Target, UPF0102 protein DW006_06585 from Eubacterium: MILRGTMNTRKVGGFYEKKAIEYLKKENFKIIASNYSCKIGEIDVIASKEDTLHFIEIKYRKNLMYGNPLEAVNYRKQQKIYKTAMWFLNENQIFMDFQCSFDVIAITEEQIRYIYNCFGVM

Starting minibinder: NLSEFSKRLMRLFLYAFRIARDGSEEDRREIREIFEAQMRRFKARAARGDEEAAALLANVRVLYRELYEN

This is the structural model for those sequences.
Amino acid sequence: MILRGTMNTRKVGGFYEKKAIEYLKKENFKIIASNYSCKIGEIDVIASKEDTLHFIEIKYRKNLMYGNPLEAVNYRKQQKIYKTAMWFLNENQIFMDFQCSFDVIAITEEQIRYIYNCFGVM
Amino acid sequence: NLSEFSKRLMRLFLYAFRIARDGSEEDRREIREIFEAQMRRFKARAARGDEEAAALLANVRVLYRELYEN
Repeated sequence: MILRGTMNTRKVGGFYEKKAIEYLKKENFKIIASNYSCKIGEIDVIASKEDTLHFIEIKYRKNLMYGNPLEAVNYRKQQKIYKTAMWFLNENQIFMDFQCSFDVIAITEEQIRYIYNCFGVM
Repeated sequence: NLSEFSKRLMRLFLYAFRIARDGSEEDRREIREIFEAQMRRFKARAARGDEEAAALLANVRVLYRELYEN
């Protein structure tokens, strides 16, 4: 089989997204949506576990040794995710009474690191 | 009359309030749409006797007025 010189960025993102979803399922999350998009923004994965709704950003890293400031979703991205999540709740009222958590899954070739409530509501 | 659950939800609205207060005109417009949509839904639930939705509506309405009805 002849490998192409470059991979489609979407295919690479899709691979790590699938790994994140497999991890979440093994951890007893129910996947509610993947690649959720609306007029305000996008969320990589929305999942539930118990009475908590998790809005999850997936980050691919060559290594996991960034501290919280370097692994944190930047302020502008956090704002976009918060607005998008609120829009999701507006469209999906059955989750309005769920607790909400804003999480990050950091993935390398070797491991997955789940960071719960990484940029929480103040 | 807010449950712990509703108090956590109100923190999400408070953060959205700060985004609109400190943000761009686009942020203010997007947050306005979000607030208005959610207030309509809380109002509908309150009309059906959901007391917690009525309390949420009252609190969210305070934030809305501060942003958009000065």

All structures and binding changes described here are computed predictions, not measurements.

## Variant 1

Would dropping the binder carrying Arg18Leu and Ile19Val mean missing a better one? No, its predicted binding falls far below that of the starting design, which remains the baseline.

In the binder's first helix, Ile19 rests against target Gln79 and Lys83, while Arg18 has no lasting target contact. The shorter valine may fill that space less well, but the variant cannot be placed reliably on the target, and either replacement could be responsible.

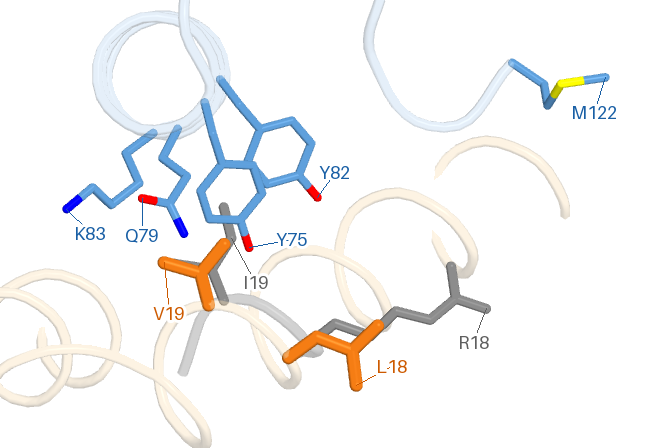
Arg18Leu and Ile19Val near target Gln79, Tyr82 and Lys83, with old side chains gray, new ones orange and target residues blue. Only one of the repeated predictions is pictured each time, with dashes for its possible hydrogen bonds; a bond that most other predictions lack is treated as absent in the text.

## Variant 2

After Arg8Met, how well does the design bind? Less well than the baseline, by prediction, so Arg8 stays.

This first-helix arginine lies against target Gln99, whereas methionine touches neighboring Cys100. Methionine is long but uncharged and poor at hydrogen bonding, so this target strand may prefer a partner with a polar tip.

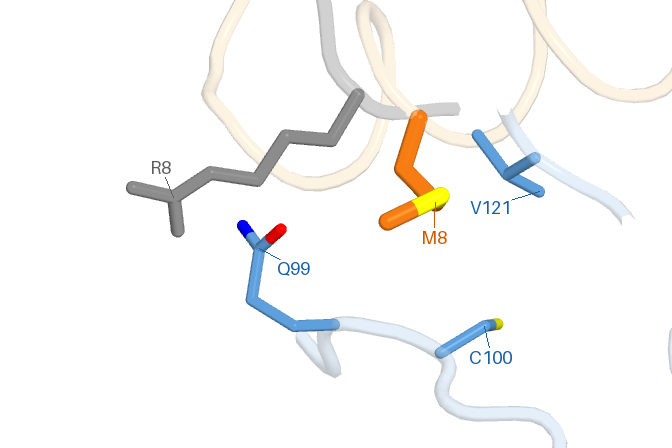
Arg8Met beside target Gln99, Cys100 and Val121.

## Variant 3

What is the verdict on Arg11Ile with Arg45Lys? The pair is predicted to be detrimental and is set aside.

In the first helix, Ile11 reaches target Val121, where Arg11 has no steady partner. In the second, Lys45 loses the faint contact of Arg45 with target Gln93. These small changes do not explain the decline.

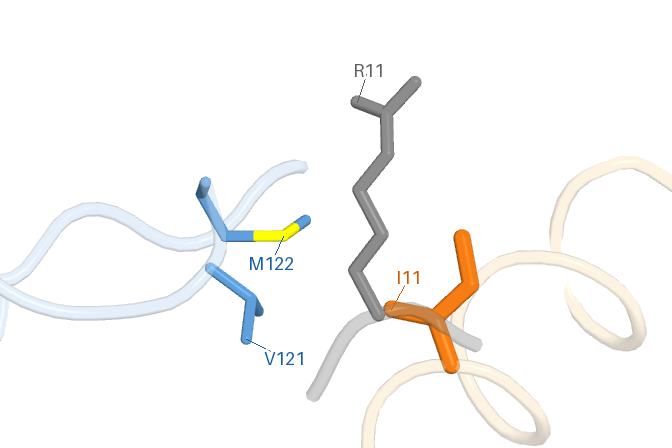
Arg11Ile beside target Val121 and Met122.

## Variant 4

Does the variant with Glu30Leu and Ile34Val outperform the baseline? No, it is predicted to bind far less well and is not kept.

Both positions lie in the binder's second helix. Glu30 touches target Ile40 and forms a salt bridge with Lys83, while Ile34 nestles against target Lys83, Met86 and Trp87. The variant has no dependable modelled placement, so lost charge pairing and reduced nonpolar bulk are only possible causes.

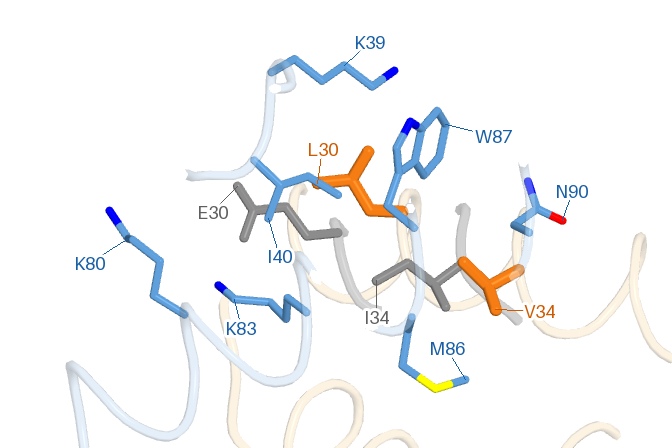
Glu30Leu and Ile34Val near target Ile40, Lys83, Met86 and Trp87.

## Variant 5

Would discarding Arg18Phe with Asp27Lys cost us a better binder? No, computed binding declines steeply, and the baseline stands.

Binder Arg18 has no regular target partner, but Asp27, in the second helix, forms salt bridges with target Arg76 and Lys83. Lysine would bring like charges together. Repulsion is plausible, although Asp27Lys is not tested alone and no reliable bound arrangement emerges.

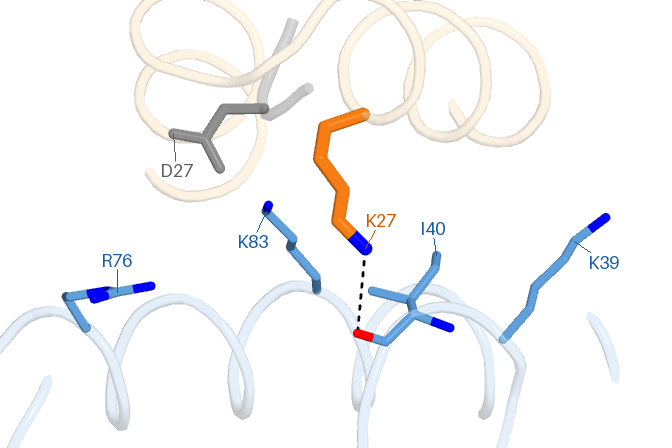
Asp27Lys near target Arg76 and Lys83.

## Variant 6

How well does the design bind after Phe5Ala? Far better than before, according to the prediction, and this variant becomes the baseline.

Near the start of the first helix, both phenylalanine and alanine touch Asp97 in a target loop. The unchanged partner leaves the gain unexplained, though a methyl group may fit beside this acidic residue more easily than a bulky ring.

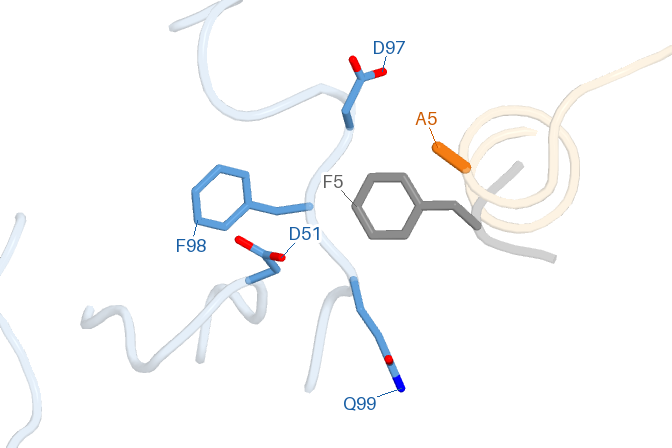
Phe5Ala beside target Asp97, Phe98 and Gln99.

## Variant 7

What is the verdict on Leu12Val with Glu30Asn? It is strongly detrimental to predicted binding, so neither is carried forward.

In the baseline, first-helix Leu12 leans on target Tyr82. Binder Glu30 touches target Ile40 and now pairs with both Lys80 and Lys83. Valine has less reach and asparagine has no charge. Either might matter, but the variant's own contacts are too uncertain to read.

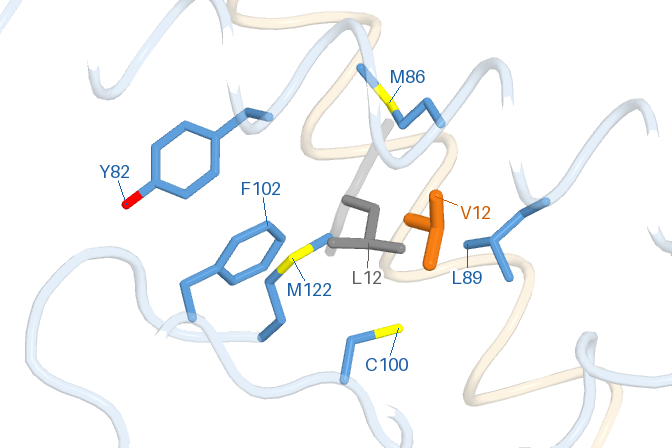
Leu12Val near target Tyr82, Met86 and Leu89.

## Variant 8

Is it fair to say that Glu30Leu with Arg45Glu beats the baseline? No, it is predicted to underperform by a wide margin and is dropped.

Leucine cannot keep the salt bridges of Glu30 to target Lys80 and Lys83, while binder Arg45 only grazes target Gln93. Again the modelled complex is unreliable. Every variant lacking Glu30 fares much worse, suggesting that its charge matters, though each also carries another replacement.

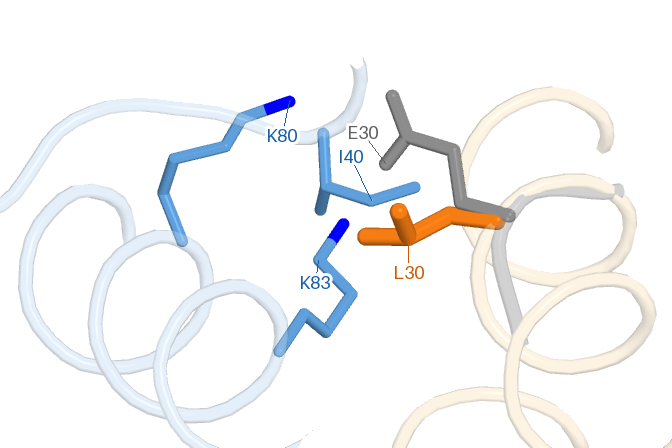
Glu30Leu, overlaid on the baseline's bound position, near target Ile40, Lys80 and Lys83.

## Variant 9

Would leaving out Tyr15Val mean overlooking a better binder? No, it is expected to bind about the same, and Tyr15 stays.

This first-helix tyrosine sits against target Tyr82. Valine keeps that contact and also touches target Val121, suggesting that the patch does not require an aromatic partner.

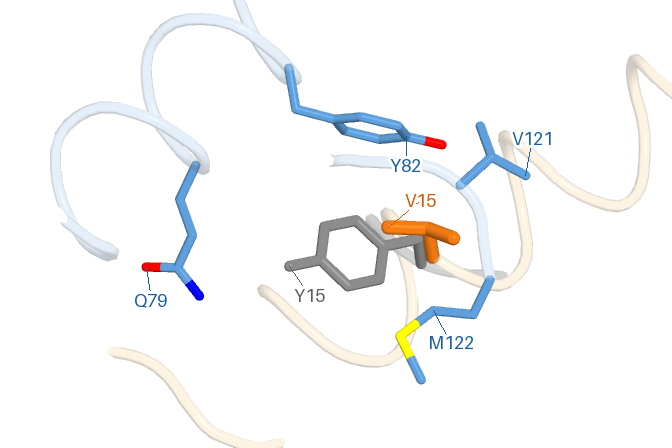
Tyr15Val beside target Tyr82 and Val121.

## Variant 10

After Glu33Asp and Arg41Lys, how well does the design bind? Better, by prediction, and both second-helix replacements join the baseline.

Asp33 keeps the salt bridge to target Lys39 and also settles against that residue. Lys41 still touches target Asn90 and Gln93 but lacks arginine's hydrogen bonds to Asn90. Shorter side chains of the same charge may fit more neatly, although neither replacement can be credited alone.

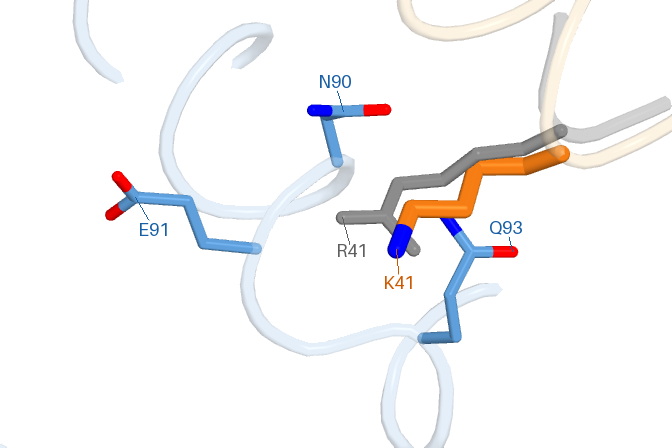
Arg41Lys beside target Asn90, Glu91 and Gln93.

## Variant 11

How should we judge Ala5Glu with Arg8Leu? The pair is computed to be highly detrimental, and the baseline holds.

Binder positions 5 and 8 still touch target Asp97 and Gln99, respectively, so the contacts alone offer no explanation. Glutamate may be repelled by Asp97, and leucine removes a nearby positive charge that could soften that repulsion.

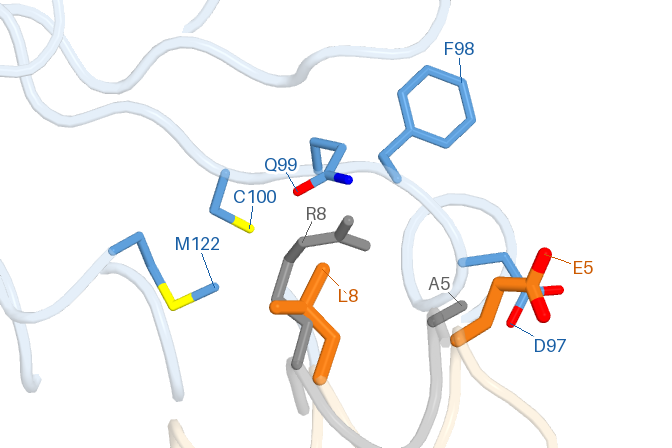
Ala5Glu and Arg8Leu near target Asp97, Gln99 and Cys100.

## Variant 12

Does Arg8Tyr outperform the baseline? No, predicted binding is on par, so Arg8 is retained.

Tyrosine preserves the contact with target Gln99, reaches Cys100 and hydrogen bonds to its backbone. Set beside the methionine and leucine variants, this suggests that position 8 benefits from a side chain able to hydrogen bond, whether charged or not.

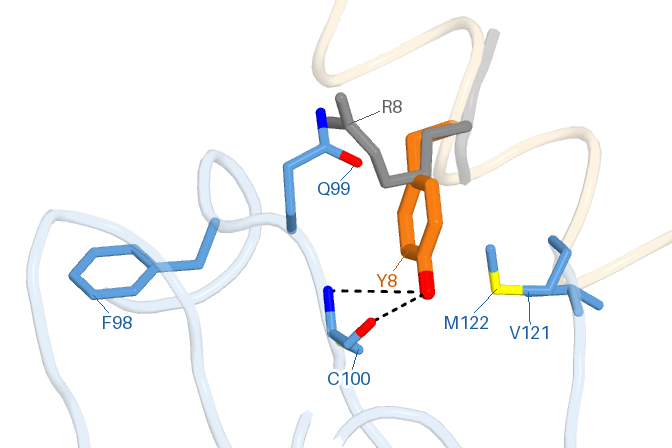
Arg8Tyr beside target Gln99 and Cys100.

## Variant 13

If we drop Ile19Ser, do we miss a better binder? No, modelled binding is far weaker, and Ile19 stays.

Isoleucine spans Gln79, Tyr82 and Lys83 on the target helix. Serine offers only a hydrogen bond to Gln79, and binder Leu12 also loses touch with target Val121. Nonpolar bulk appears important here, consistent with the earlier variant containing Ile19Val.

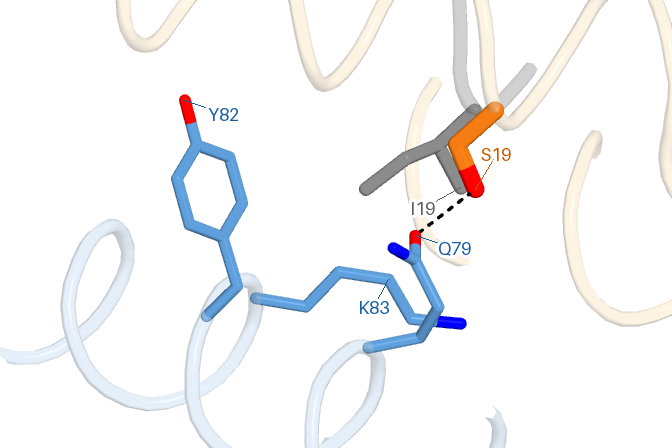
Ile19Ser beside target Gln79, Tyr82 and Lys83.

## Variant 14

How well does the design bind with Gln38Asn? About as well as before, the prediction says, so the baseline is unchanged.

Gln38, in the second helix, hydrogen bonds to the backbone of target Met86 and rests on Asn90. The shorter asparagine loses the Met86 bond but stays against Asn90 and gains a bond to it through the binder's backbone, perhaps an even trade.

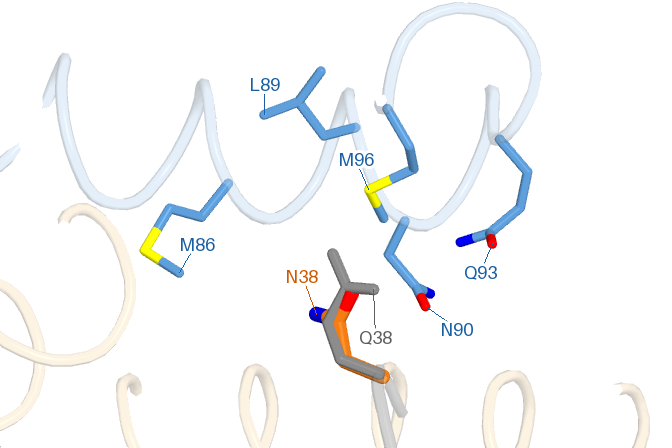
Gln38Asn beside target Met86 and Asn90.

## Variant 15

What is the verdict on Tyr15Thr? Its predicted effect is neutral, and it is not adopted.

In the current baseline, Tyr15 touches target Tyr82 and Val121, while threonine reaches only Tyr82. As with valine, a small branched side chain that maintains the Tyr82 contact seems sufficient.

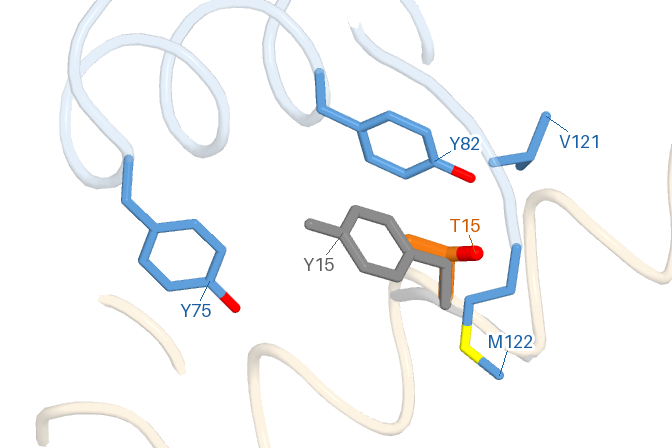
Tyr15Thr near target Tyr82 and Val121.

## Variant 16

Is it fair to say that Gln38His outperforms the baseline? Yes, it is predicted to bind better and becomes the new baseline.

Histidine keeps the hydrogen bond to the backbone of target Met86 and the contact with Asn90. It also reaches target Leu89 and Met96, and its own backbone bonds to Asn90, although binder Lys41 no longer rests against that residue. The ring may help by covering nonpolar surface that both glutamine and asparagine miss.

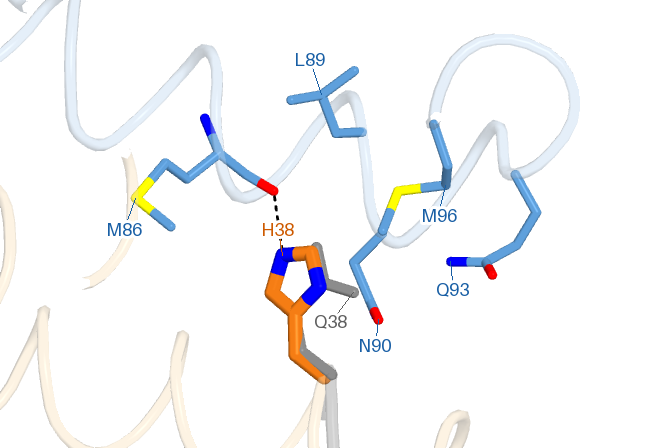
Gln38His among target Met86, Leu89, Asn90 and Met96.

## What the target wants

The best design overall carries Phe5Ala, Glu33Asp, Gln38His and Arg41Lys, and is predicted to bind far better than the start.

Its sequence: NLSEASKRLMRLFLYAFRIARDGSEEDRREIRDIFEAHMRKFKARAARGDEEAAALLANVRVLYRELYEN

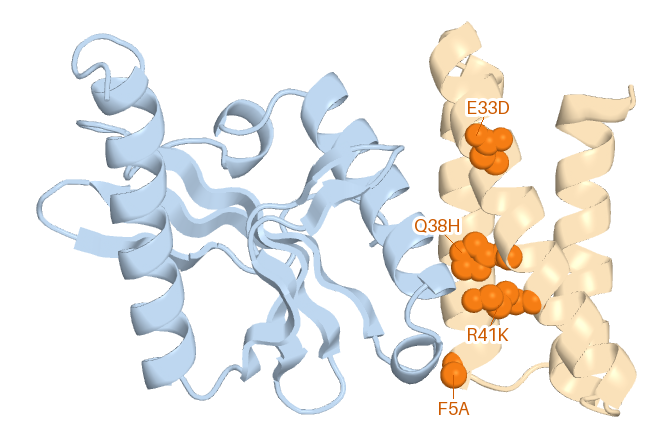
The final complex, with the target pale blue, the binder pale orange and side chains that differ from the start as orange spheres.

The predictions favor a nonpolar face against the target helix bearing Tyr82, Lys83 and Met86. Binder Leu12, Phe13, Ala16, Ile19, Ile31 and Ile34 supply it, with the clearest case for bulk at Ile19. Alongside, they favor acidic residues at binder positions 27, 30 and 33, facing target Lys83, Lys80 and Lys39.

Elsewhere on the binder, they favor small alanine at position 5, arginine or tyrosine at 8, and histidine at 38, which combines hydrogen bonding with packing. Lys41 does well together with Asp33, and position 15 accepts tyrosine, valine or threonine.

They argue against a bulky ring at position 5, methionine at 8 and a small polar residue at 19. With less certainty, because the replacements come in pairs, they also discourage an acid at 5, leucine at 8, shortening Leu12 or Ile34, and removing the negative charge at 27 or 30.